Designing an antibody Fv against a bacterial TetR family regulator

The target is a bacterial transcriptional regulator of the TetR family.

Target sequence: MASGRKKSFDENTALNAAMAVFWQKGYVGATLMDLTTRMGINKPSMYSAFGNKEALFVKATQCYIDTKMTPHMELLFEEGVAFKQRLKNHMMSIVSMQCAPEHAKGCYLALCQSELVSGDIPEQAEQILKEADLMPSKLYTELFKNDAEAIALGLNKNAEANGLSIYTLLKGTASMARSGIDKSQLEYSIDSIIAGISIH

Starting Fv, numbered sequentially along each chain: VH: EVQLVESGGGLVQPDGSLRLSCAVSGYIFVFIISMNWIRQTPGKGLEWVASVTSTEEESYNPSVKGRITISRDGSKNTFYLQMNSLRAEDTAVYYCAKSFLNIEIFPQMVWGQGTLVTVSS VL: DIQLTQSPSSLSASVGDRVTITCRASKSIKNTIRSSFNWYQQKPGRAPKLLIYAASNLESGVPSRFSGSGSGTDFTLTISSLQPEDFATYYCQQLRRRSVTFGQGTKVEIK

Folding the sequences together gives this model.
Amino acid sequence: MASGRKKSFDENTALNAAMAVFWQKGYVGATLMDLTTRMGINKPSMYSAFGNKEALFVKATQCYIDTKMTPHMELLFEEGVAFKQRLKNHMMSIVSMQCAPEHAKGCYLALCQSELVSGDIPEQAEQILKEADLMPSKLYTELFKNDAEAIALGLNKNAEANGLSIYTLLKGTASMARSGIDKSQLEYSIDSIIAGISIH
Amino acid sequence: EVQLVESGGGLVQPDGSLRLSCAVSGYIFVFIISMNWIRQTPGKGLEWVASVTSTEEESYNPSVKGRITISRDGSKNTFYLQMNSLRAEDTAVYYCAKSFLNIEIFPQMVWGQGTLVTVSS
Amino acid sequence: DIQLTQSPSSLSASVGDRVTITCRASKSIKNTIRSSFNWYQQKPGRAPKLLIYAASNLESGVPSRFSGSGSGTDFTLTISSLQPEDFATYYCQQLRRRSVTFGQGTKVEIK
Repeated sequence: MASGRKKSFDENTALNAAMAVFWQKGYVGATLMDLTTRMGINKPSMYSAFGNKEALFVKATQCYIDTKMTPHMELLFEEGVAFKQRLKNHMMSIVSMQCAPEHAKGCYLALCQSELVSGDIPEQAEQILKEADLMPSKLYTELFKNDAEAIALGLNKNAEANGLSIYTLLKGTASMARSGIDKSQLEYSIDSIIAGISIH
Repeated sequence: EVQLVESGGGLVQPDGSLRLSCAVSGYIFVFIISMNWIRQTPGKGLEWVASVTSTEEESYNPSVKGRITISRDGSKNTFYLQMNSLRAEDTAVYYCAKSFLNIEIFPQMVWGQGTLVTVSS
Repeated sequence: DIQLTQSPSSLSASVGDRVTITCRASKSIKNTIRSSFNWYQQKPGRAPKLLIYAASNLESGVPSRFSGSGSGTDFTLTISSLQPEDFATYYCQQLRRRSVTFGQGTKVEIK
């Protein structure tokens, strides 16, 4: 007996296609036609599998966080690597993604977060974007506060400012990557910020 | 405000198969580390069954290796536990749980309510 | 792999008693972004409820009579004045990216 369910479109492939559209155009800029065309499905199939545009965006945003942000965090805790080198490896891994030719340049979250001031972002989408903006700053602050090598270097004394400096630079590199600045130029900025936090 | 709901439990004969599902409702604003299945035989302790990470690395308790497979749907709000060649000792309540970094950047879990699997002739 | 051993396996106590449960790890546990040591309460028919994360941090909404302490291989959960709703089974846990380890549990019963 064949499965009781006929093969349909691959939801994973479709969700990644939707993520690519939001990454390129943002929430407001992505039309339903843009989404359905790239996903390779019609509107009824999109609604049945993912819900409306807002529900699709929430799923695509979670997909971005899980697949494009979370893996870089492992480099912060790499065994046998000194703290500043772990931080540089982490930041360069993110910049490499921001500059990669396989998808839109820069950062999906940074682009969509810039749209919040328009007032055109629905409540659930607005909530996920605002919460996603807070977590990286908290990550870096807690890293500087609690990492044994960071403490030995005295970097915990200005943990919040150091964390904000790292996150601010990474939002800046996302913007610069989107306007075509390459990875090698952005590496110089990363070296500079890491040197800068060291003198406090 | 995120909830996990397990389904697919029930009565199954020995050597049978079941596929458990875990659906996530709501949204998660934190860094998700992994999806986990944890089981508890009636009146006994908690036993980790399997995990799958955000980079799709799978890990299994040695006691279930070769019979049980964890997977995630690429659309990402559903996770599965495929259980084959079921035995009486697999009778348990099965919980799905998502691991995430909390506000202080430590691993923490959110749990579903569980689904009962009974392996009985 | 880490093994967690709780002591005692069960205990009987009265309302108002101070209760202490210990958990010993076979290897040292450090609370980091990769790993946390947690305590759970579980009542029959319910999912485990987080009480303490990272050895000593009280989860939001958990009464202050619960506290956690310890580091390295030796960890302790303390209930300073036992209440009727605290009769339950308690578990220690190490939560890691690729694995989860539990202690065998400690059942706290009314005397």

All structures and outcomes here are computed, so each verdict reflects a predicted interface and not a measured affinity.

What does heavy V30E do to the starting design, our first reference? In CDR-H1, V30 rests against the target's M135.

Prediction: The replacement is strongly disfavored, and no reliable binding pose emerges. A carboxylate beside methionine would probably lose water without gaining a charged partner.

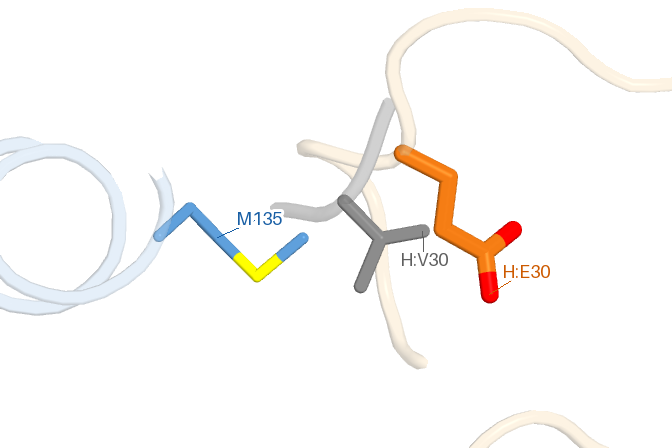
Heavy V30E near target M135, with the old side chain in gray, the new one in orange and the target in blue. These views use one predicted model apiece and draw its polar contacts as dashes; the text follows the consensus of the predictions, so the two can differ.

How does heavy I32V/L101G/I103S fare? I32 in CDR-H1 grazes the target's Q62, D66 and T70. In CDR-H3, L101 brushes M135 and I103 lies against K138.

Prediction: This design is expected to hurt badly, and the model cannot place it with confidence. Each replacement removes hydrophobic bulk, which may be the problem, but their effects cannot be separated.

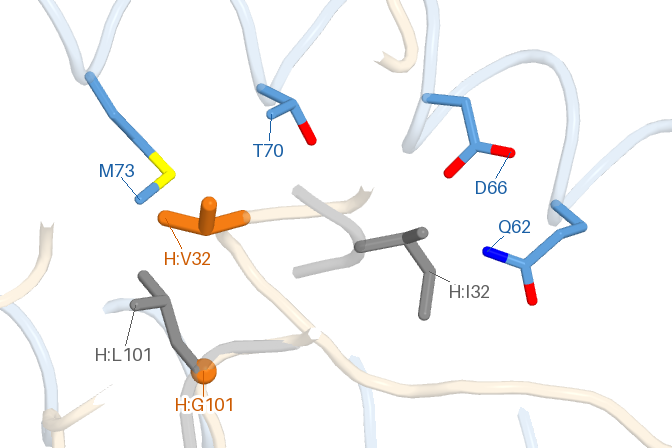
Heavy I32V/L101G laid onto the reference pose, with target Q62, D66, T70 and M73.

What about heavy I28Y/I105V with light R97K? Heavy I28 makes a backbone hydrogen bond to the target's Q62, and heavy I105 in CDR-H3 contacts K138, L139 and E142. Light R97 in CDR-L3 forms a salt bridge with E74.

Prediction: The combination is disfavored, and its pose is uncertain. Valine is smaller than isoleucine and lysine lacks arginine's broad charged group, but no single replacement can be blamed.

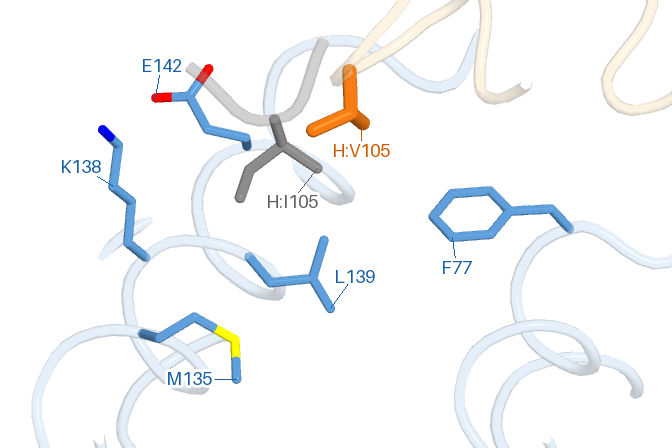
Heavy I105V with target F77, M135, K138, L139 and E142.

What happens with heavy Y27I? This CDR-H1 tyrosine leans on the target's V58 and I128.

Prediction: The change is predicted to be highly deleterious, leaving no dependable pose. Isoleucine is hydrophobic too, so the ring's reach or flat shape is probably what matters.

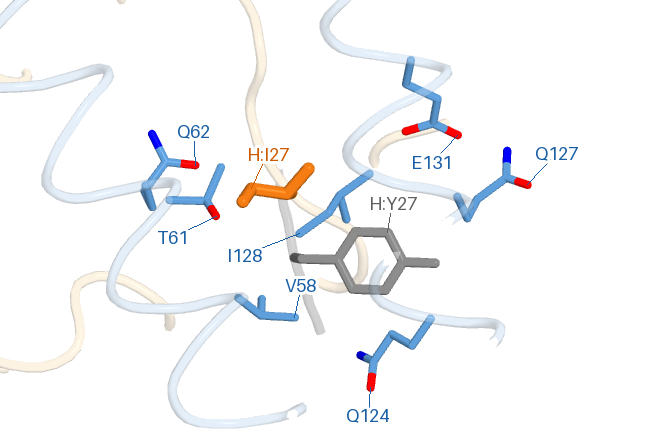
Heavy Y27I with nearby target residues, including V58, Q62, I128 and E131.

Where does heavy F31Y/T55R/F106L lead? F31 in CDR-H1 sits among the target's M69, M73 and M135, and T55 in CDR-H2 touches P71. F106 in CDR-H3 has no lasting target contact.

Prediction: This design is expected to help and becomes the reference. Y31 keeps the methionine contacts and adds L139, while R55 extends along P71, E74 and L75. L106 makes no steady contact. Elsewhere, heavy I103 gains a backbone hydrogen bond to K138, and light R34 loses its bond to the F77 backbone. Wider coverage of the target's helices may explain the gain, though the credit belongs to the set.

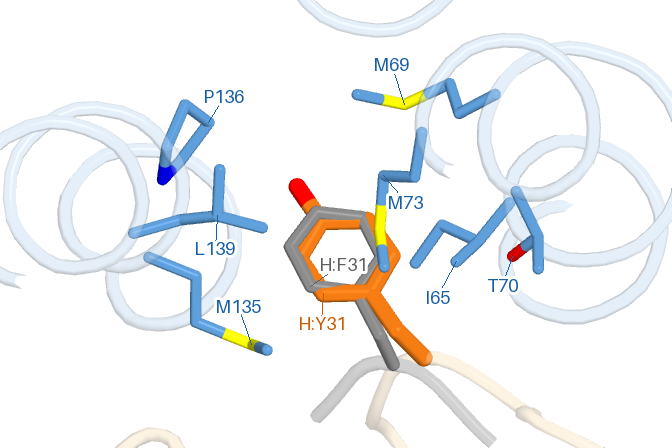
Heavy F31Y with nearby target residues, including M69, M73, M135 and L139.

How does heavy Y31L/E104D/I105L compare? Y31 contacts the target's methionine cluster and L139. In CDR-H3, E104 skims K138, while I105 spans K138, L139 and E142.

Prediction: The calculation strongly disfavors it. L31 retains only M73, L105 lets go of K138, and D104 remains a marginal contact. A new salt bridge from heavy R55 to E74 does not compensate. Leucine seems unable to cover the ring's patch, although the other replacements may contribute.

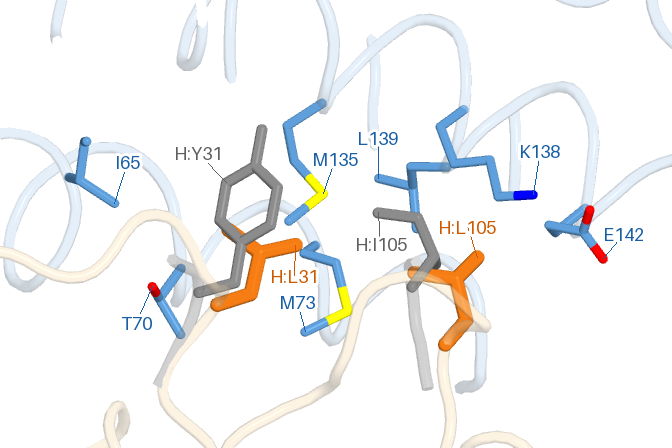
Heavy Y31L/I105L with nearby target residues, including M73, M135, K138, L139 and E142.

What is the effect of light R97L? In the reference, this arginine pairs with the target's E74 and also lies against F77.

Prediction: The replacement is expected to hurt. Leucine preserves the F77 contact, but the salt bridge disappears, as does heavy I103's backbone bond to K138. Arginine probably suits this spot because it offers a positive tip as well as a surface for the aromatic ring.

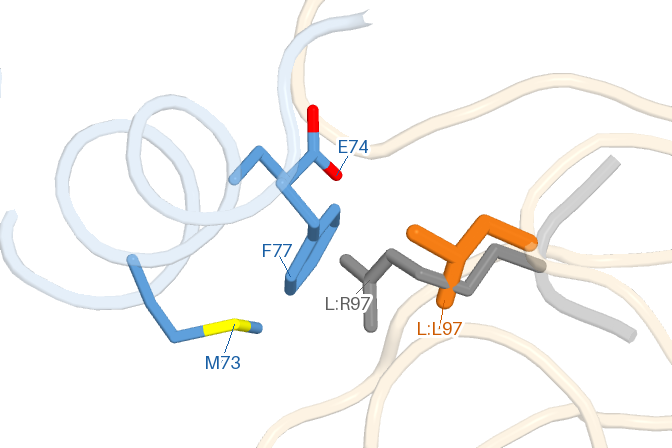
Light R97L with target M73, E74 and F77.

What does heavy R55K change? R55 runs along the target's P71, E74 and L75.

Prediction: Lysine is predicted to be deleterious. It keeps P71 and E74, and E74 gains hydrogen bonds involving heavy K55 and S54. However, the L75 contact goes, and heavy Y27 and Y31 lose Q62 and M69, respectively. With the charge unchanged, arginine's length and shape appear to count.

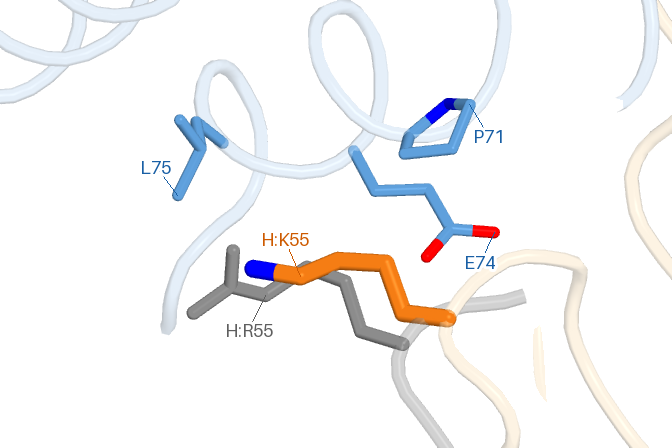
Heavy R55K with target P71, E74 and L75.

What comes of heavy Y31E/I105T with light R97L? Heavy Y31 covers the target's methionines and L139, heavy I105 meets K138, L139 and E142, and light R97 engages E74 and F77.

Prediction: This design is expected to hurt severely. E31 makes a backbone hydrogen bond to T70, but abandons the hydrophobic patch and brings its negative charge near D66. T105 loses K138, and L97 keeps only F77. Light R97L was already unfavorable alone, and the heavy replacements plausibly deepen the loss.

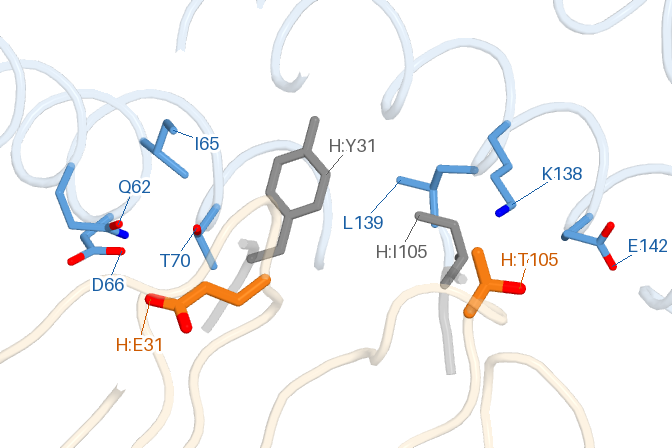
Heavy Y31E/I105T with nearby target residues, including D66, T70, K138, L139 and E142.

How does heavy V30G turn out? The valine still lies against the target's M135.

Prediction: Glycine is predicted to be beneficial, and this design is the new reference. G30 only grazes I65, D66 and M135, but heavy F29 gains A132 and heavy I32 settles onto D66 and T70. This comes despite losing heavy I28's backbone bond to Q62 and heavy Y31's contact with M69. Removing the side chain may let CDR-H1 seat more closely, which would also fit the poor result with the larger, charged glutamate.

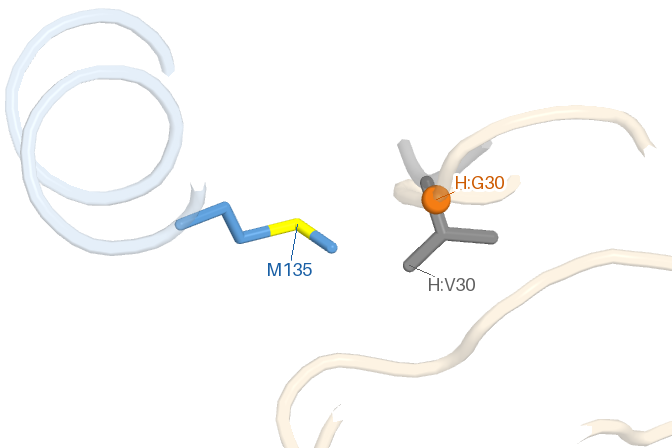
Heavy V30G beside target M135.

What follows from heavy I28Y/I103P with light I33P? Heavy I28 now just brushes the target's Q62, and heavy I103 rests on M135. Light I33 in CDR-L1 contacts F77 and L139.

Prediction: The combination is predicted to be strongly deleterious. The pose moves, neither proline holds a steady contact, and Y28 only skims Q62. Heavy I32 also loses T70, and heavy L101 loses M73. The prolines may both remove hydrophobic contacts and distort their loops, though neither is tested alone.

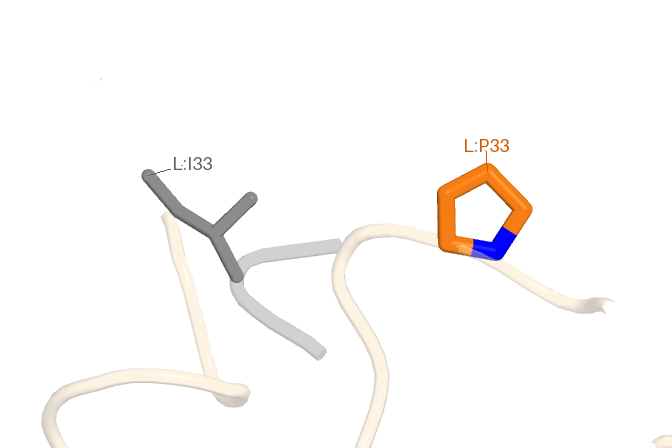
Light I33P with the old binder laid onto the new pose and no target residue close enough to draw.

How does heavy I105L do by itself? The isoleucine lies across the target's K138, L139 and E142.

Prediction: The calculation disfavors it. Leucine keeps K138 and L139 but misses E142. Heavy G30 gains a backbone bond to Q62, while heavy Y31 loses L139, heavy I103 loses M135 and light T32 loses N146. Since the two side chains are isomers, the fit against this helix likely depends on shape.

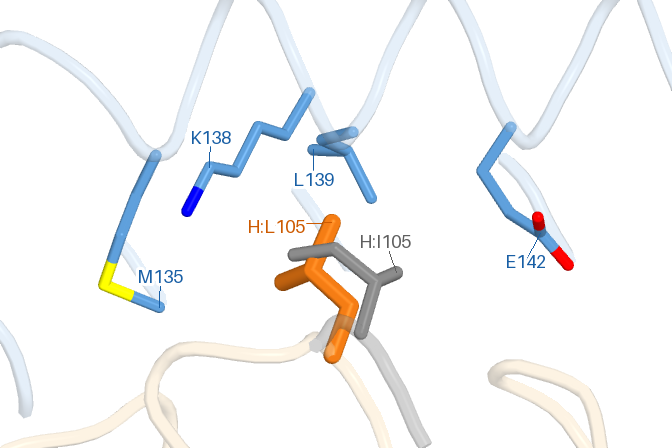
Heavy I105L with target M135, K138, L139 and E142.

What about heavy I28Y/I32F with light R98Y? Heavy I28 is in faint contact with the target's Q62, and heavy I32 sits on D66 and T70. Light R98 in CDR-L3 has no regular partner on the target.

Prediction: This design is predicted to be neutral, so the reference stays. The Fv adopts a different pose, with F32 against I65, E131, A132 and M135 and neither new tyrosine steadily engaged. It appears to exchange one set of contacts for a comparable one.

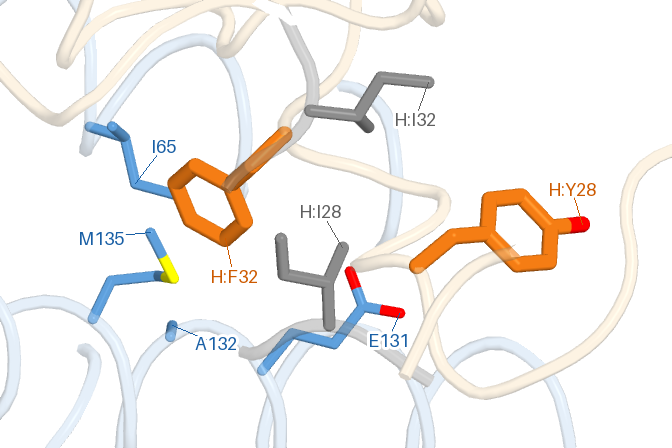
Heavy I32F/I28Y with the old binder laid onto the new pose, showing target I65, E131, A132 and M135.

What is the result of heavy I33D/T53D/E57H? I33 in CDR-H1 grazes the target's E74. In CDR-H2, T53 presses against E74, and E57 puts a like charge near it.

Prediction: These replacements are expected to hurt. H57 removes one unfavorable charge pairing but makes no steady contact, while D33 lands near D66 and D53 near E74. Heavy I32 moves from D66 and T70 to M73 and F77, and heavy L101 loses M73. Repulsion from this acidic helix is a plausible cause, and any benefit of H57 is hidden.

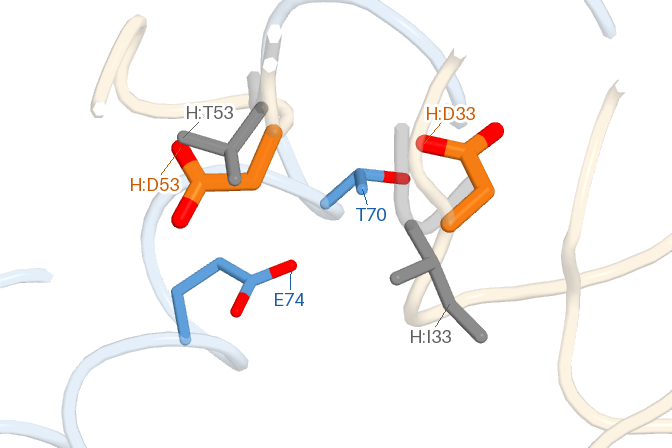
Heavy I33D/T53D with target T70 and E74.

What does heavy I32F do alone? In the reference, I32 contacts the target's D66 and T70.

Prediction: The replacement comes out essentially neutral and is not carried forward. The pose shifts, and the ring again finds I65, E131, A132 and M135. Meanwhile heavy F29 loses A132, and heavy Y31 and L101 both lose M73. The new contacts seem to be paid for by the neighbors.

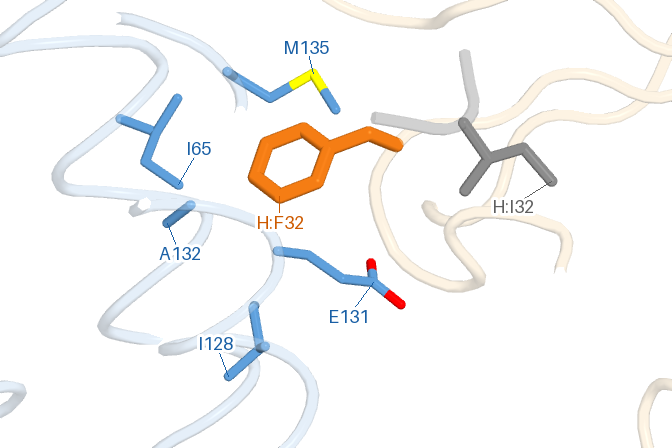
Heavy I32F with the old binder laid onto the new pose, showing target I65, I128, E131, A132 and M135.

Where does light N31L leave the design? This CDR-L1 asparagine has no persistent contact with the target.

Prediction: The change is disfavored. Leucine makes no steady contact either, but light T32 loses N146 and light I33 loses L139, while heavy I28 and S54 gain hydrogen bonds to Q62 and E74. Direct contacts at position 31 do not explain the result; asparagine may help shape the loop.

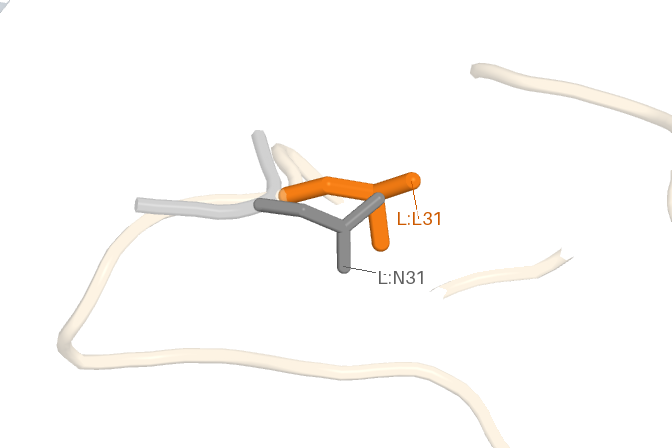
Light N31L, with no target residue near enough to draw.

How does heavy Y31K/I32L with light R97M fare? Heavy Y31 contacts the target's I65, M73, M135 and L139, heavy I32 rests on D66 and T70, and light R97 engages E74 and F77.

Prediction: The calculation disfavors this design by a wide margin. In a shifted pose, K31 leaves the hydrophobic patch for D66, and L32 lies on T70 and M73. M97 has no salt bridge and only brushes F77. Losing the ring and the arginine together probably accounts for much of the drop.

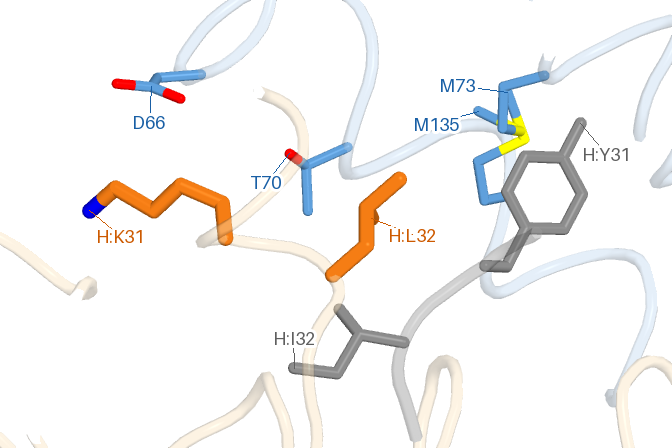
Heavy Y31K/I32L with the old binder laid onto the new pose, showing target D66, T70, M73 and M135.

The best design overall carries heavy V30G/F31Y/T55R/F106L. It is predicted to be far better than the start and has a confidently modelled interface.

Final Fv: VH: EVQLVESGGGLVQPDGSLRLSCAVSGYIFGYIISMNWIRQTPGKGLEWVASVTSREEESYNPSVKGRITISRDGSKNTFYLQMNSLRAEDTAVYYCAKSFLNIEILPQMVWGQGTLVTVSS VL: DIQLTQSPSSLSASVGDRVTITCRASKSIKNTIRSSFNWYQQKPGRAPKLLIYAASNLESGVPSRFSGSGSGTDFTLTISSLQPEDFATYYCQQLRRRSVTFGQGTKVEIK

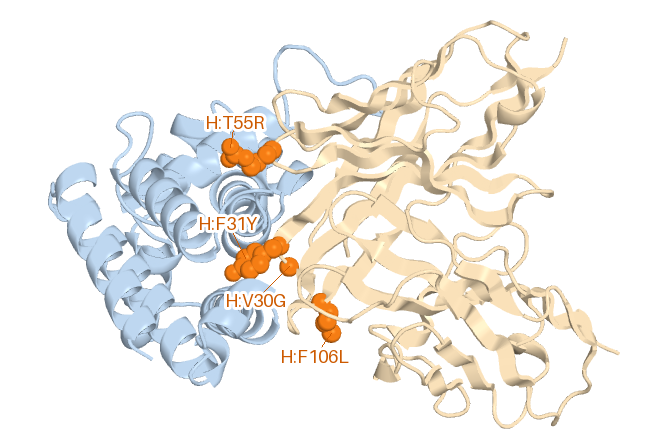
The whole final complex, with the target in pale blue, the binder in pale orange and side chains that differ from the start as orange spheres.

For this target, the predictions favor aromatic CDR-H1 residues against the helical surface formed by I65, M73, M135 and L139. That means tyrosine at heavy 31, with F29 alongside and Y27 retained near Q62. Glycine is preferred at heavy 30, while heavy 32 accepts isoleucine or, with a change of pose, phenylalanine. Hydrophobic heavy L101 and I103 and light I33 complete the coverage of M73, M135, F77 and L139, although they were only replaced in combinations. Heavy 105 does best as isoleucine against K138, L139 and E142.

Around the target's E74, the predictions favor arginine at heavy 55, reaching from P71 to L75, and at light 97, supplying a salt bridge beside F77. Light R34 adds a modelled salt bridge to D147, and light N31 is worth keeping despite its lack of steady contact. The calculations argue against new acidic side chains near D66, E74 or M135, and against designs that give up the ring at heavy 31 or put prolines at hydrophobic loop contacts. Even close substitutes, such as lysine at heavy 55 or leucine at heavy 105, are expected to weaken the interface.